# Editing a minibinder against Death on curing protein

The target is the Death on curing protein from Eubacterium, possibly just one domain of it. Its site is mostly helical, a stretch of hydrophobic side chains and glycines with charged residues around it. The binder has 63 residues and meets this surface with two helices.

Target sequence: MIKFNKEKVLLLHKLMSQALDGDVSVKDEELLKEIIGNVYSVYGGAELYPSIEEKAAKLGSSIISNYAFAEGNKGIGMYAMLVFLELNGVKLNLSDDDVYTMGMAVADGSSDYYSLLKWIEKHRSE

Starting binder: MTKEEKRKERAERFRKAMKRRFRAIYRLFTSDPKKIDKAEKKLEKLLSEFAEEFVKEEEEEEQ

Folding the sequences together gives this model.
Amino acid sequence: MIKFNKEKVLLLHKLMSQALDGDVSVKDEELLKEIIGNVYSVYGGAELYPSIEEKAAKLGSSIISNYAFAEGNKGIGMYAMLVFLELNGVKLNLSDDDVYTMGMAVADGSSDYYSLLKWIEKHRSE
Amino acid sequence: MTKEEKRKERAERFRKAMKRRFRAIYRLFTSDPKKIDKAEKKLEKLLSEFAEEFVKEEEEEEQ
């Protein structure tokens, strides 16, 4: 499994911010470390998020909802999630509107980790 | 595969994954549709540099 640690998420954010002439600032780096670290947490000898899909949904929802960056939280969260899935062999059949609509729904609180996980499973092109 | 061939393959997979998803993700960063081609070209240049750095970092963690 290819992990997305804090350093890779920070670099992704920097690259996208630079490509768009946007703000590269990180508002709360300690929070970012905590939410990314939780994706891979183990309690009682078991992973909290055992599958690639569960890890991806947790990575995406946590970045979008916690506002650790000054700008681009919903974009970075969805980007990190989708790239993580693709690097780990999970292929999705998505339109641009599918991605936009789900990213906005998580950002405004109308969708969450569980909804995002179901969305990943629904769109898996297997 | 040699160690170098594995590293190059990982870098290429990363570049392809990033490029494949960029147009879908762009709208979440900005509402300005006129900048997409310029931003995509700029990202491709940055990805060339970033993918190599990504591969180097991963090899150090494997120790």

All structures and binding outcomes here are computed, and none has been checked by experiment. Each variant is made from, and compared with, the best design so far, which I call the template.

## 1. Arg27 to Asn, Leu46 to Pro and Glu53 to Val

On binder helix 1, Arg27 forms a salt bridge with target Asp97 and rests against Tyr100. On helix 2, Leu46 contacts target Leu15, Gln18 and Ala19, while Glu53 grazes target Leu11. Together, these edits likely make a far looser binder than the template.

The variant has no reliable modeled placement. Proline disrupts helices, making Pro46 a natural suspect, but its effect cannot be separated from the others. All three edits are dropped.

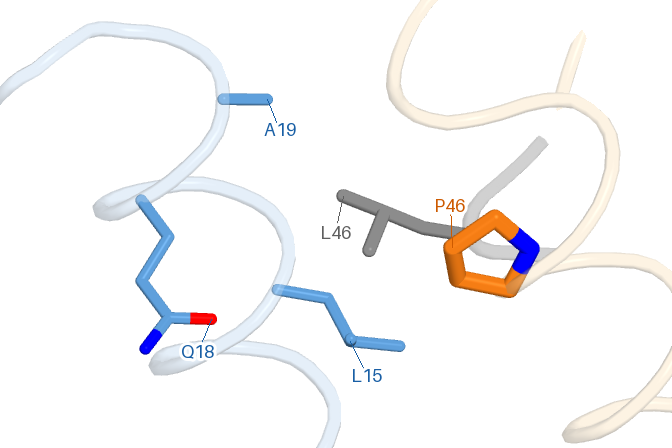
Binder Leu46 to Pro, with the old side chain in gray, the new one in orange, and target Leu15, Gln18 and Ala19 in blue. Each close-up shows one of several predicted models, with close polar atoms joined by dashes; the text counts only contacts that most of the models share.

## 2. Phe14 to Leu

Phe14, on binder helix 1, lies against target Val83 and Leu87. With Leu here, the binder is predicted to hold the target more loosely than the template does.

Leu14 keeps target Leu87 but loses Val83, as does binder Met18. The smaller side chain probably covers this hydrophobic patch less fully, so Phe stays.

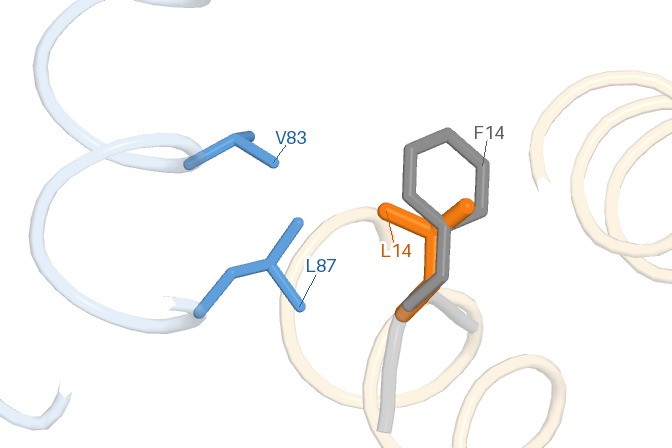
Binder Phe14 to Leu, beside target Val83 and Leu87.

## 3. Phe50 to Asp

Phe50, on binder helix 2, touches target Leu11 and Leu15. With the template as the baseline, Asp leaves predicted affinity about where it was.

Asp50 retains only target Leu15. Trading a ring for a charge beside leucines is often costly, so the tolerance suggests this position contributes little. The template is unchanged.

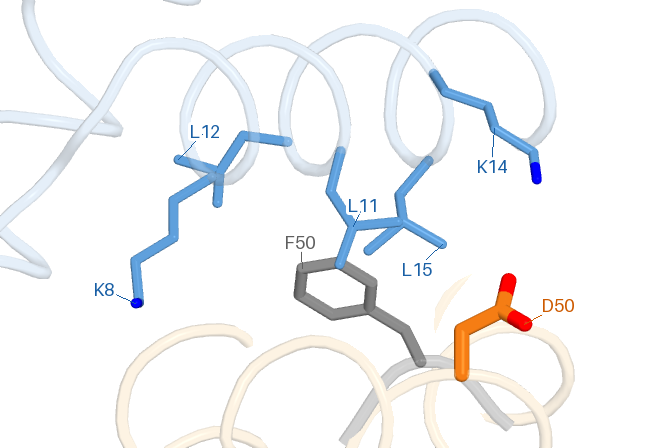
Binder Phe50 to Asp, near target Leu11, Lys14 and Leu15.

## 4. Ala17 to Ser

Ala17, on binder helix 1, sits against target Glu86. Ser likely makes the binder neither appreciably tighter nor looser than the template.

Ser17 adds a hydrogen bond to target Glu86 and a contact with Val83. The cost of taking water away from the hydroxyl may cancel that gain. Ala is retained.

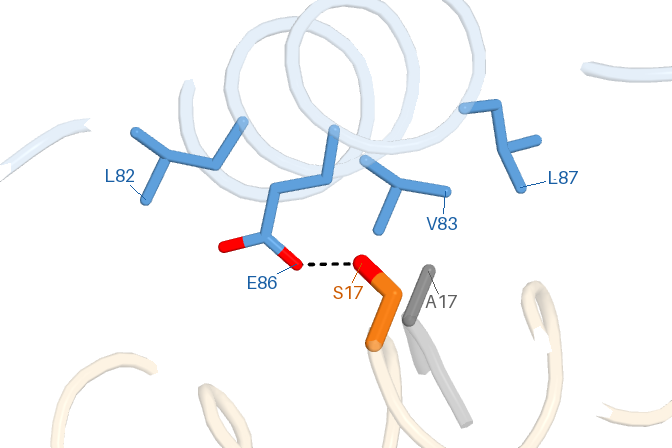
Binder Ala17 to Ser, with target Leu82, Val83, Glu86 and Leu87.

## 5. Phe14 to Glu

This edit replaces the binder ring covering target Val83 and Leu87 with an acid. The variant is predicted to bind far more loosely than the template.

No dependable bound arrangement emerges. Glu probably gives up the hydrophobic contact that Leu partly preserves, and it may also repel target Glu86. Phe14 again stays.

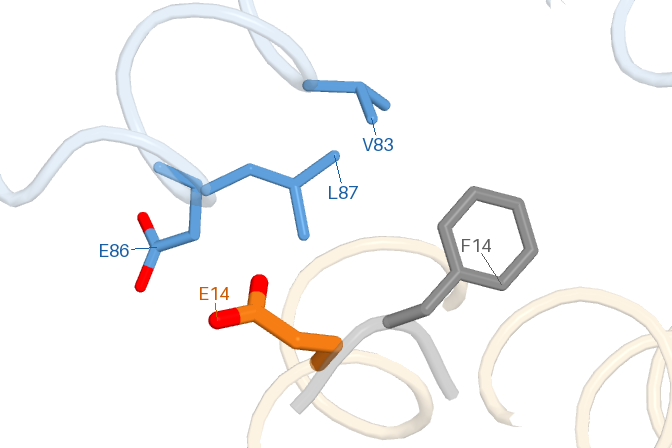
Binder Phe14 to Glu, near target Val83, Glu86 and Leu87.

## 6. Arg21 to Met

Arg21, on binder helix 1, runs along target Tyr79 and Leu82 and forms a salt bridge with Glu86. Against the template, Met sharply lowers predicted affinity.

The modeled complex is too uncertain to give contacts. Met can mimic the greasy stem of Arg but lacks its charge, so losing the salt bridge is a plausible cause. The edit is discarded.

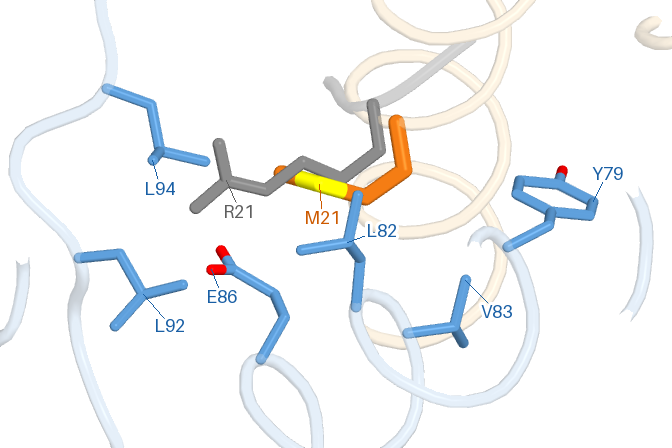
Binder Arg21 to Met, with target Tyr79, Leu82 and Glu86.

## 7. Leu46 to Val

Binder Leu46, which meets target Leu15, Gln18 and Ala19, now changes alone. Val likely makes the binder looser than the template.

Val46 has no consistent contact with the target, and binder Phe22 and Leu43 lose target Met16. Val is shorter and less suited to helices, so it probably cannot span the gap. Leu remains.

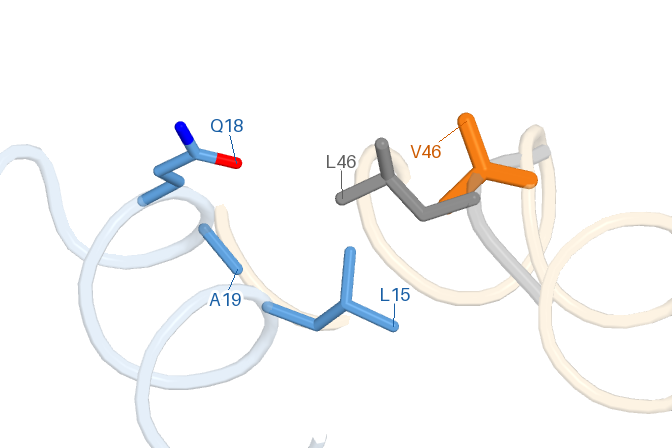
Binder Leu46 to Val, opposite target Leu15, Gln18 and Ala19.

## 8. Leu28 to Tyr

Leu28, late in binder helix 1, nestles among target Lys74, Gly75, Met78, Tyr100, Gly103 and Met104. With Tyr, binding is expected to be looser than with the template.

Tyr28 reaches target Ala107 but loses Gly75, Tyr100 and Met104, and neighboring binder residues also shed contacts. The longer, rigid side chain seems to fit this pocket poorly, so Leu stays.

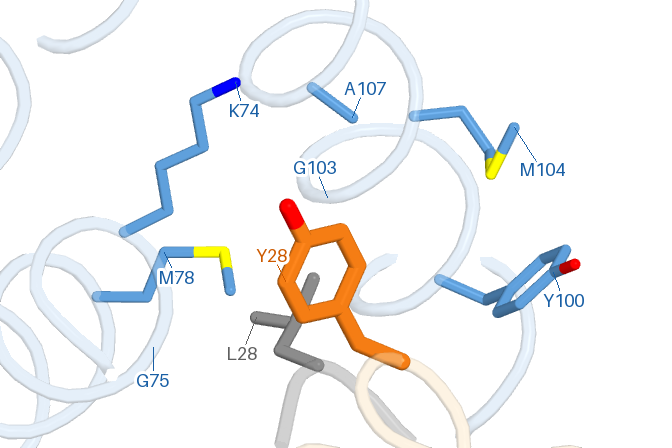
Binder Leu28 to Tyr, among target Gly75, Met78, Tyr100, Met104 and Ala107.

## 9. Arg13 to Glu

Arg13, on binder helix 1, hydrogen bonds to the backbone of target Leu87. With the template as the baseline, Glu raises predicted affinity.

Glu13 loses that bond and only brushes target Leu87, so the contacts do not explain the gain. One possibility is that an acid eases repulsion within this strongly basic binder helix. Glu13 joins the template.

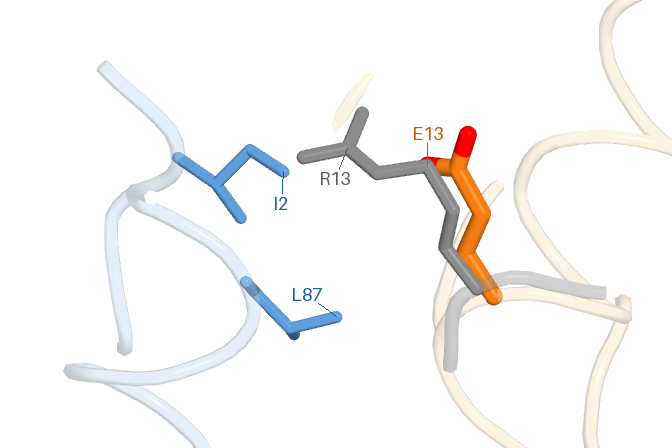
Binder Arg13 to Glu, near target Ile2 and Leu87.

## 10. Ile25 to Ala

Ile25, on binder helix 1, presses against target Gly75, Met78 and Tyr79. Ala likely makes the binder tighter than the template.

Ala25 keeps only target Tyr79, while contacts shift along the helix: binder Met18 gains target Leu15, and binder Arg21 takes over target Val83 from binder Phe14 and Met18. A small, helix-friendly residue may let the helix settle more comfortably. Ala25 is carried forward.

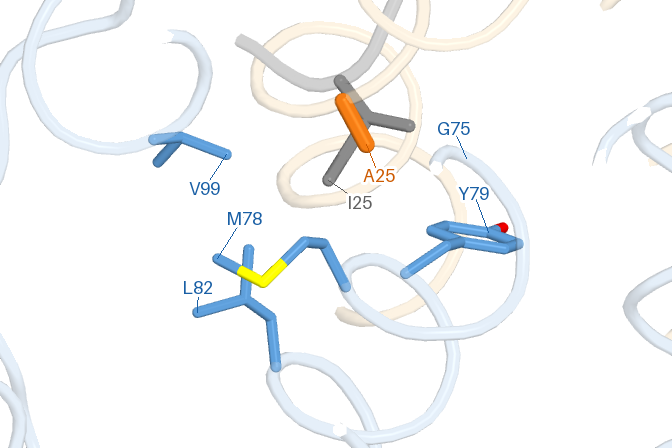
Binder Ile25 to Ala, facing target Gly75, Met78 and Tyr79.

## 11. Lys38 to Glu

Lys38, on binder helix 2, makes only glancing contact with target Ala19 and Asp21. The Glu variant is predicted to bind much like the template.

Glu38 makes no lasting contact with the target. The position is probably too peripheral for a charge reversal to matter, and the template keeps Lys.

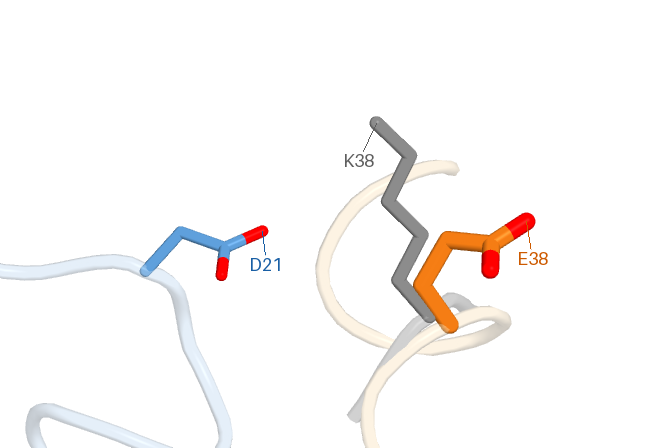
Binder Lys38 to Glu, with target Asp21.

## 12. Arg21 to Met

This edit returns on a template carrying Glu13 and Ala25, where binder Arg21 contacts target Tyr79, Leu82 and Val83 and pairs with Glu86. From that baseline, Met lowers predicted affinity.

Met21 touches the same residues but cannot form the salt bridge, and binder Phe22 loses target Ala19, Leu20 and Tyr79. The penalty is smaller than in variant 6, yet both results suggest the charge matters. Arg stays.

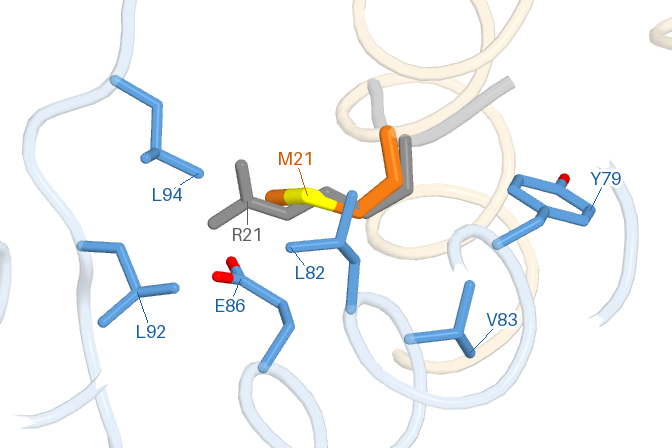
Binder Arg21 to Met, beside target Tyr79, Leu82, Val83 and Glu86.

## 13. Arg23 to Tyr

Arg23, on binder helix 1, only skims target Asp96. Tyr likely makes the binder tighter relative to the template.

Tyr23 is just as marginal at the interface. Elsewhere, binder Leu47 gains target Leu15, while contacts with target Ile2 and Leu20 drop away, which offers no clear explanation. Tyr23 enters the template.

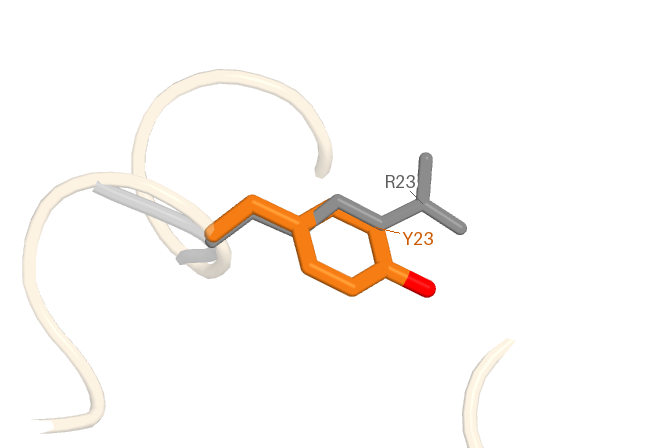
Binder Arg23 to Tyr, with no target residue close enough to be drawn.

## 14. Glu13 to Asp, Phe22 to Ile and Lys42 to His

On binder helix 1, Glu13 grazes target Leu87, and Phe22 contacts target Met16, Ala19, Leu20 and Tyr79. On helix 2, Lys42 touches target Ala19, hydrogen bonds to the Gln18 backbone and pairs with Asp21. The combination is predicted to bind more loosely than the template.

Asp13 remains marginal, Ile22 keeps only target Met16 and Tyr79, and His42 has no stable partner. The losses at binder positions 22 and 42 are both plausible causes, but neither is isolated. None of the edits is kept.

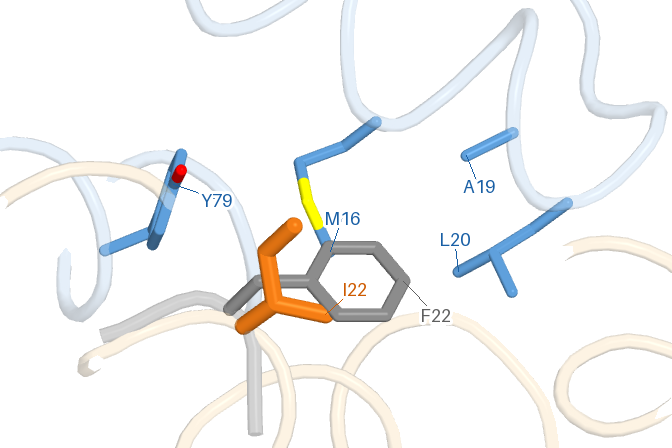
Binder Phe22 to Ile, among target Met16, Ala19, Leu20 and Tyr79.

## 15. Tyr26 to Ala, Phe29 to Gln and Glu53 to Leu

On binder helix 1, Tyr26 brushes target Met16 and Leu20, while Phe29 lies against target Met16, Leu20, Gly72, Gly75 and Ile76. On helix 2, Glu53 now contacts target Leu11. With the template as the baseline, these edits raise predicted affinity.

Ala26 settles against target Leu20, Gln29 keeps target Leu20 and Gly72, and Leu53 stays on target Leu11. Binder Ala24 also gains target Asp96 and Val99, and binder Leu28 gains target Gly75. Less bulk may seat helix 1 better, and Leu may suit its hydrophobic neighbor better than Glu, but the credit belongs to the set. All three are carried forward.

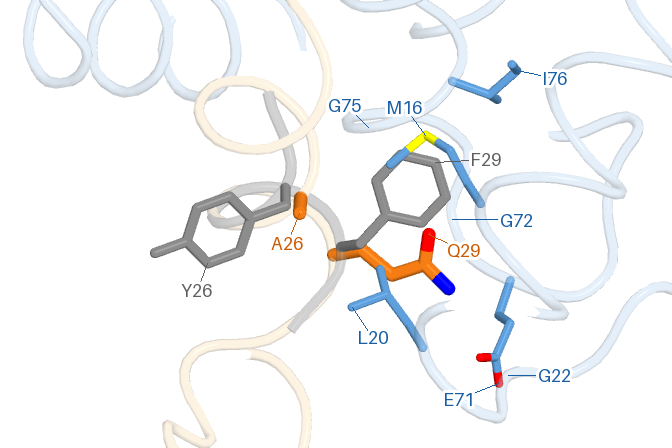
Binder Phe29 to Gln and Tyr26 to Ala, near target Met16, Leu20, Gly72, Gly75 and Ile76.

## 16. Ala26 to Lys

Ala26, on binder helix 1, rests on target Leu20. Lys likely makes the binder looser than the template.

Lys26 only skims target Met16 and Leu20, and the contacts just gained by binder Ala24 and Leu28 disappear. A long, charged side chain probably suits this hydrophobic spot poorly and shifts the helix. Ala stays.

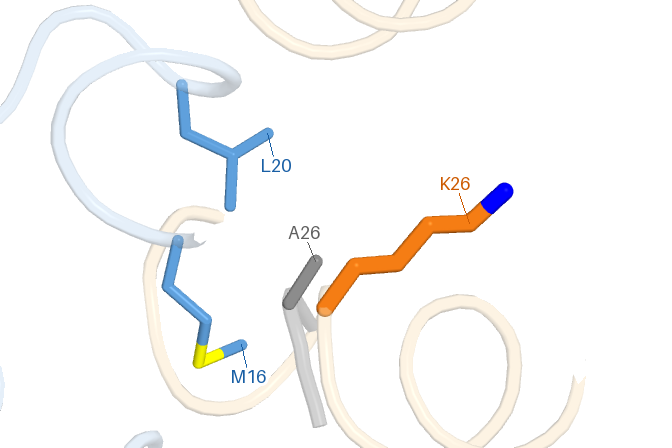
Binder Ala26 to Lys, beside target Met16 and Leu20.

## The resulting design

The overall best is variant 15, which is predicted to bind far more tightly than the starting binder. It carries Arg13 to Glu, Arg23 to Tyr, Ile25 to Ala, Tyr26 to Ala, Phe29 to Gln and Glu53 to Leu.

Final binder: MTKEEKRKERAEEFRKAMKRRFYAAARLQTSDPKKIDKAEKKLEKLLSEFAELFVKEEEEEEQ

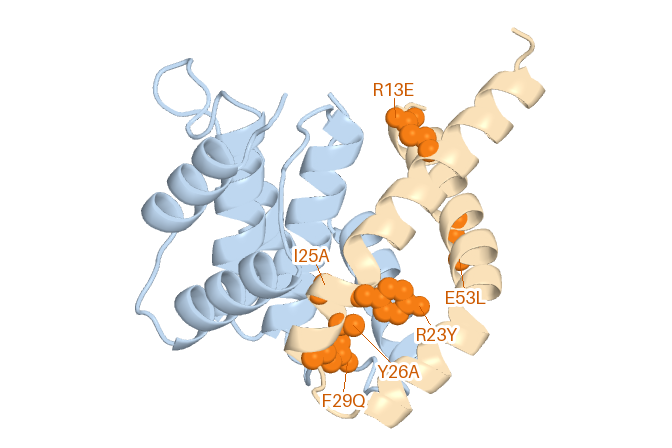
The whole final complex, with the target in pale blue, the binder in pale orange and the side chains that differ from the start as orange spheres.

## What this target wants from a binder

The predictions favor hydrophobic anchors of a particular shape: binder Phe14 by target Leu87, binder Leu28 in the pocket around target Met78 and Tyr100, and binder Leu46 against target Gln18 and Ala19. They also favor binder Arg21, which combines a nonpolar stem along target Tyr79 with a charge for target Glu86. Binder Phe22 and Lys42 look worth preserving, although they were only changed together.

Between the anchors, the predictions favor small side chains, with Ala at binder position 25 and, less directly, at 26. Binder Gln29 and Leu53 are supported only as part of a set. Binder Glu13 and Tyr23 help without any clear gain in their own contacts, while positions 17, 38 and 50 tolerate the edits tried.

On these predictions, the things to avoid in the binder are shrinking or charging Phe14, shortening Leu46, enlarging Leu28 to Tyr, removing the charge of Arg21 and placing Lys at position 26. Proline within a binding helix is probably best avoided too.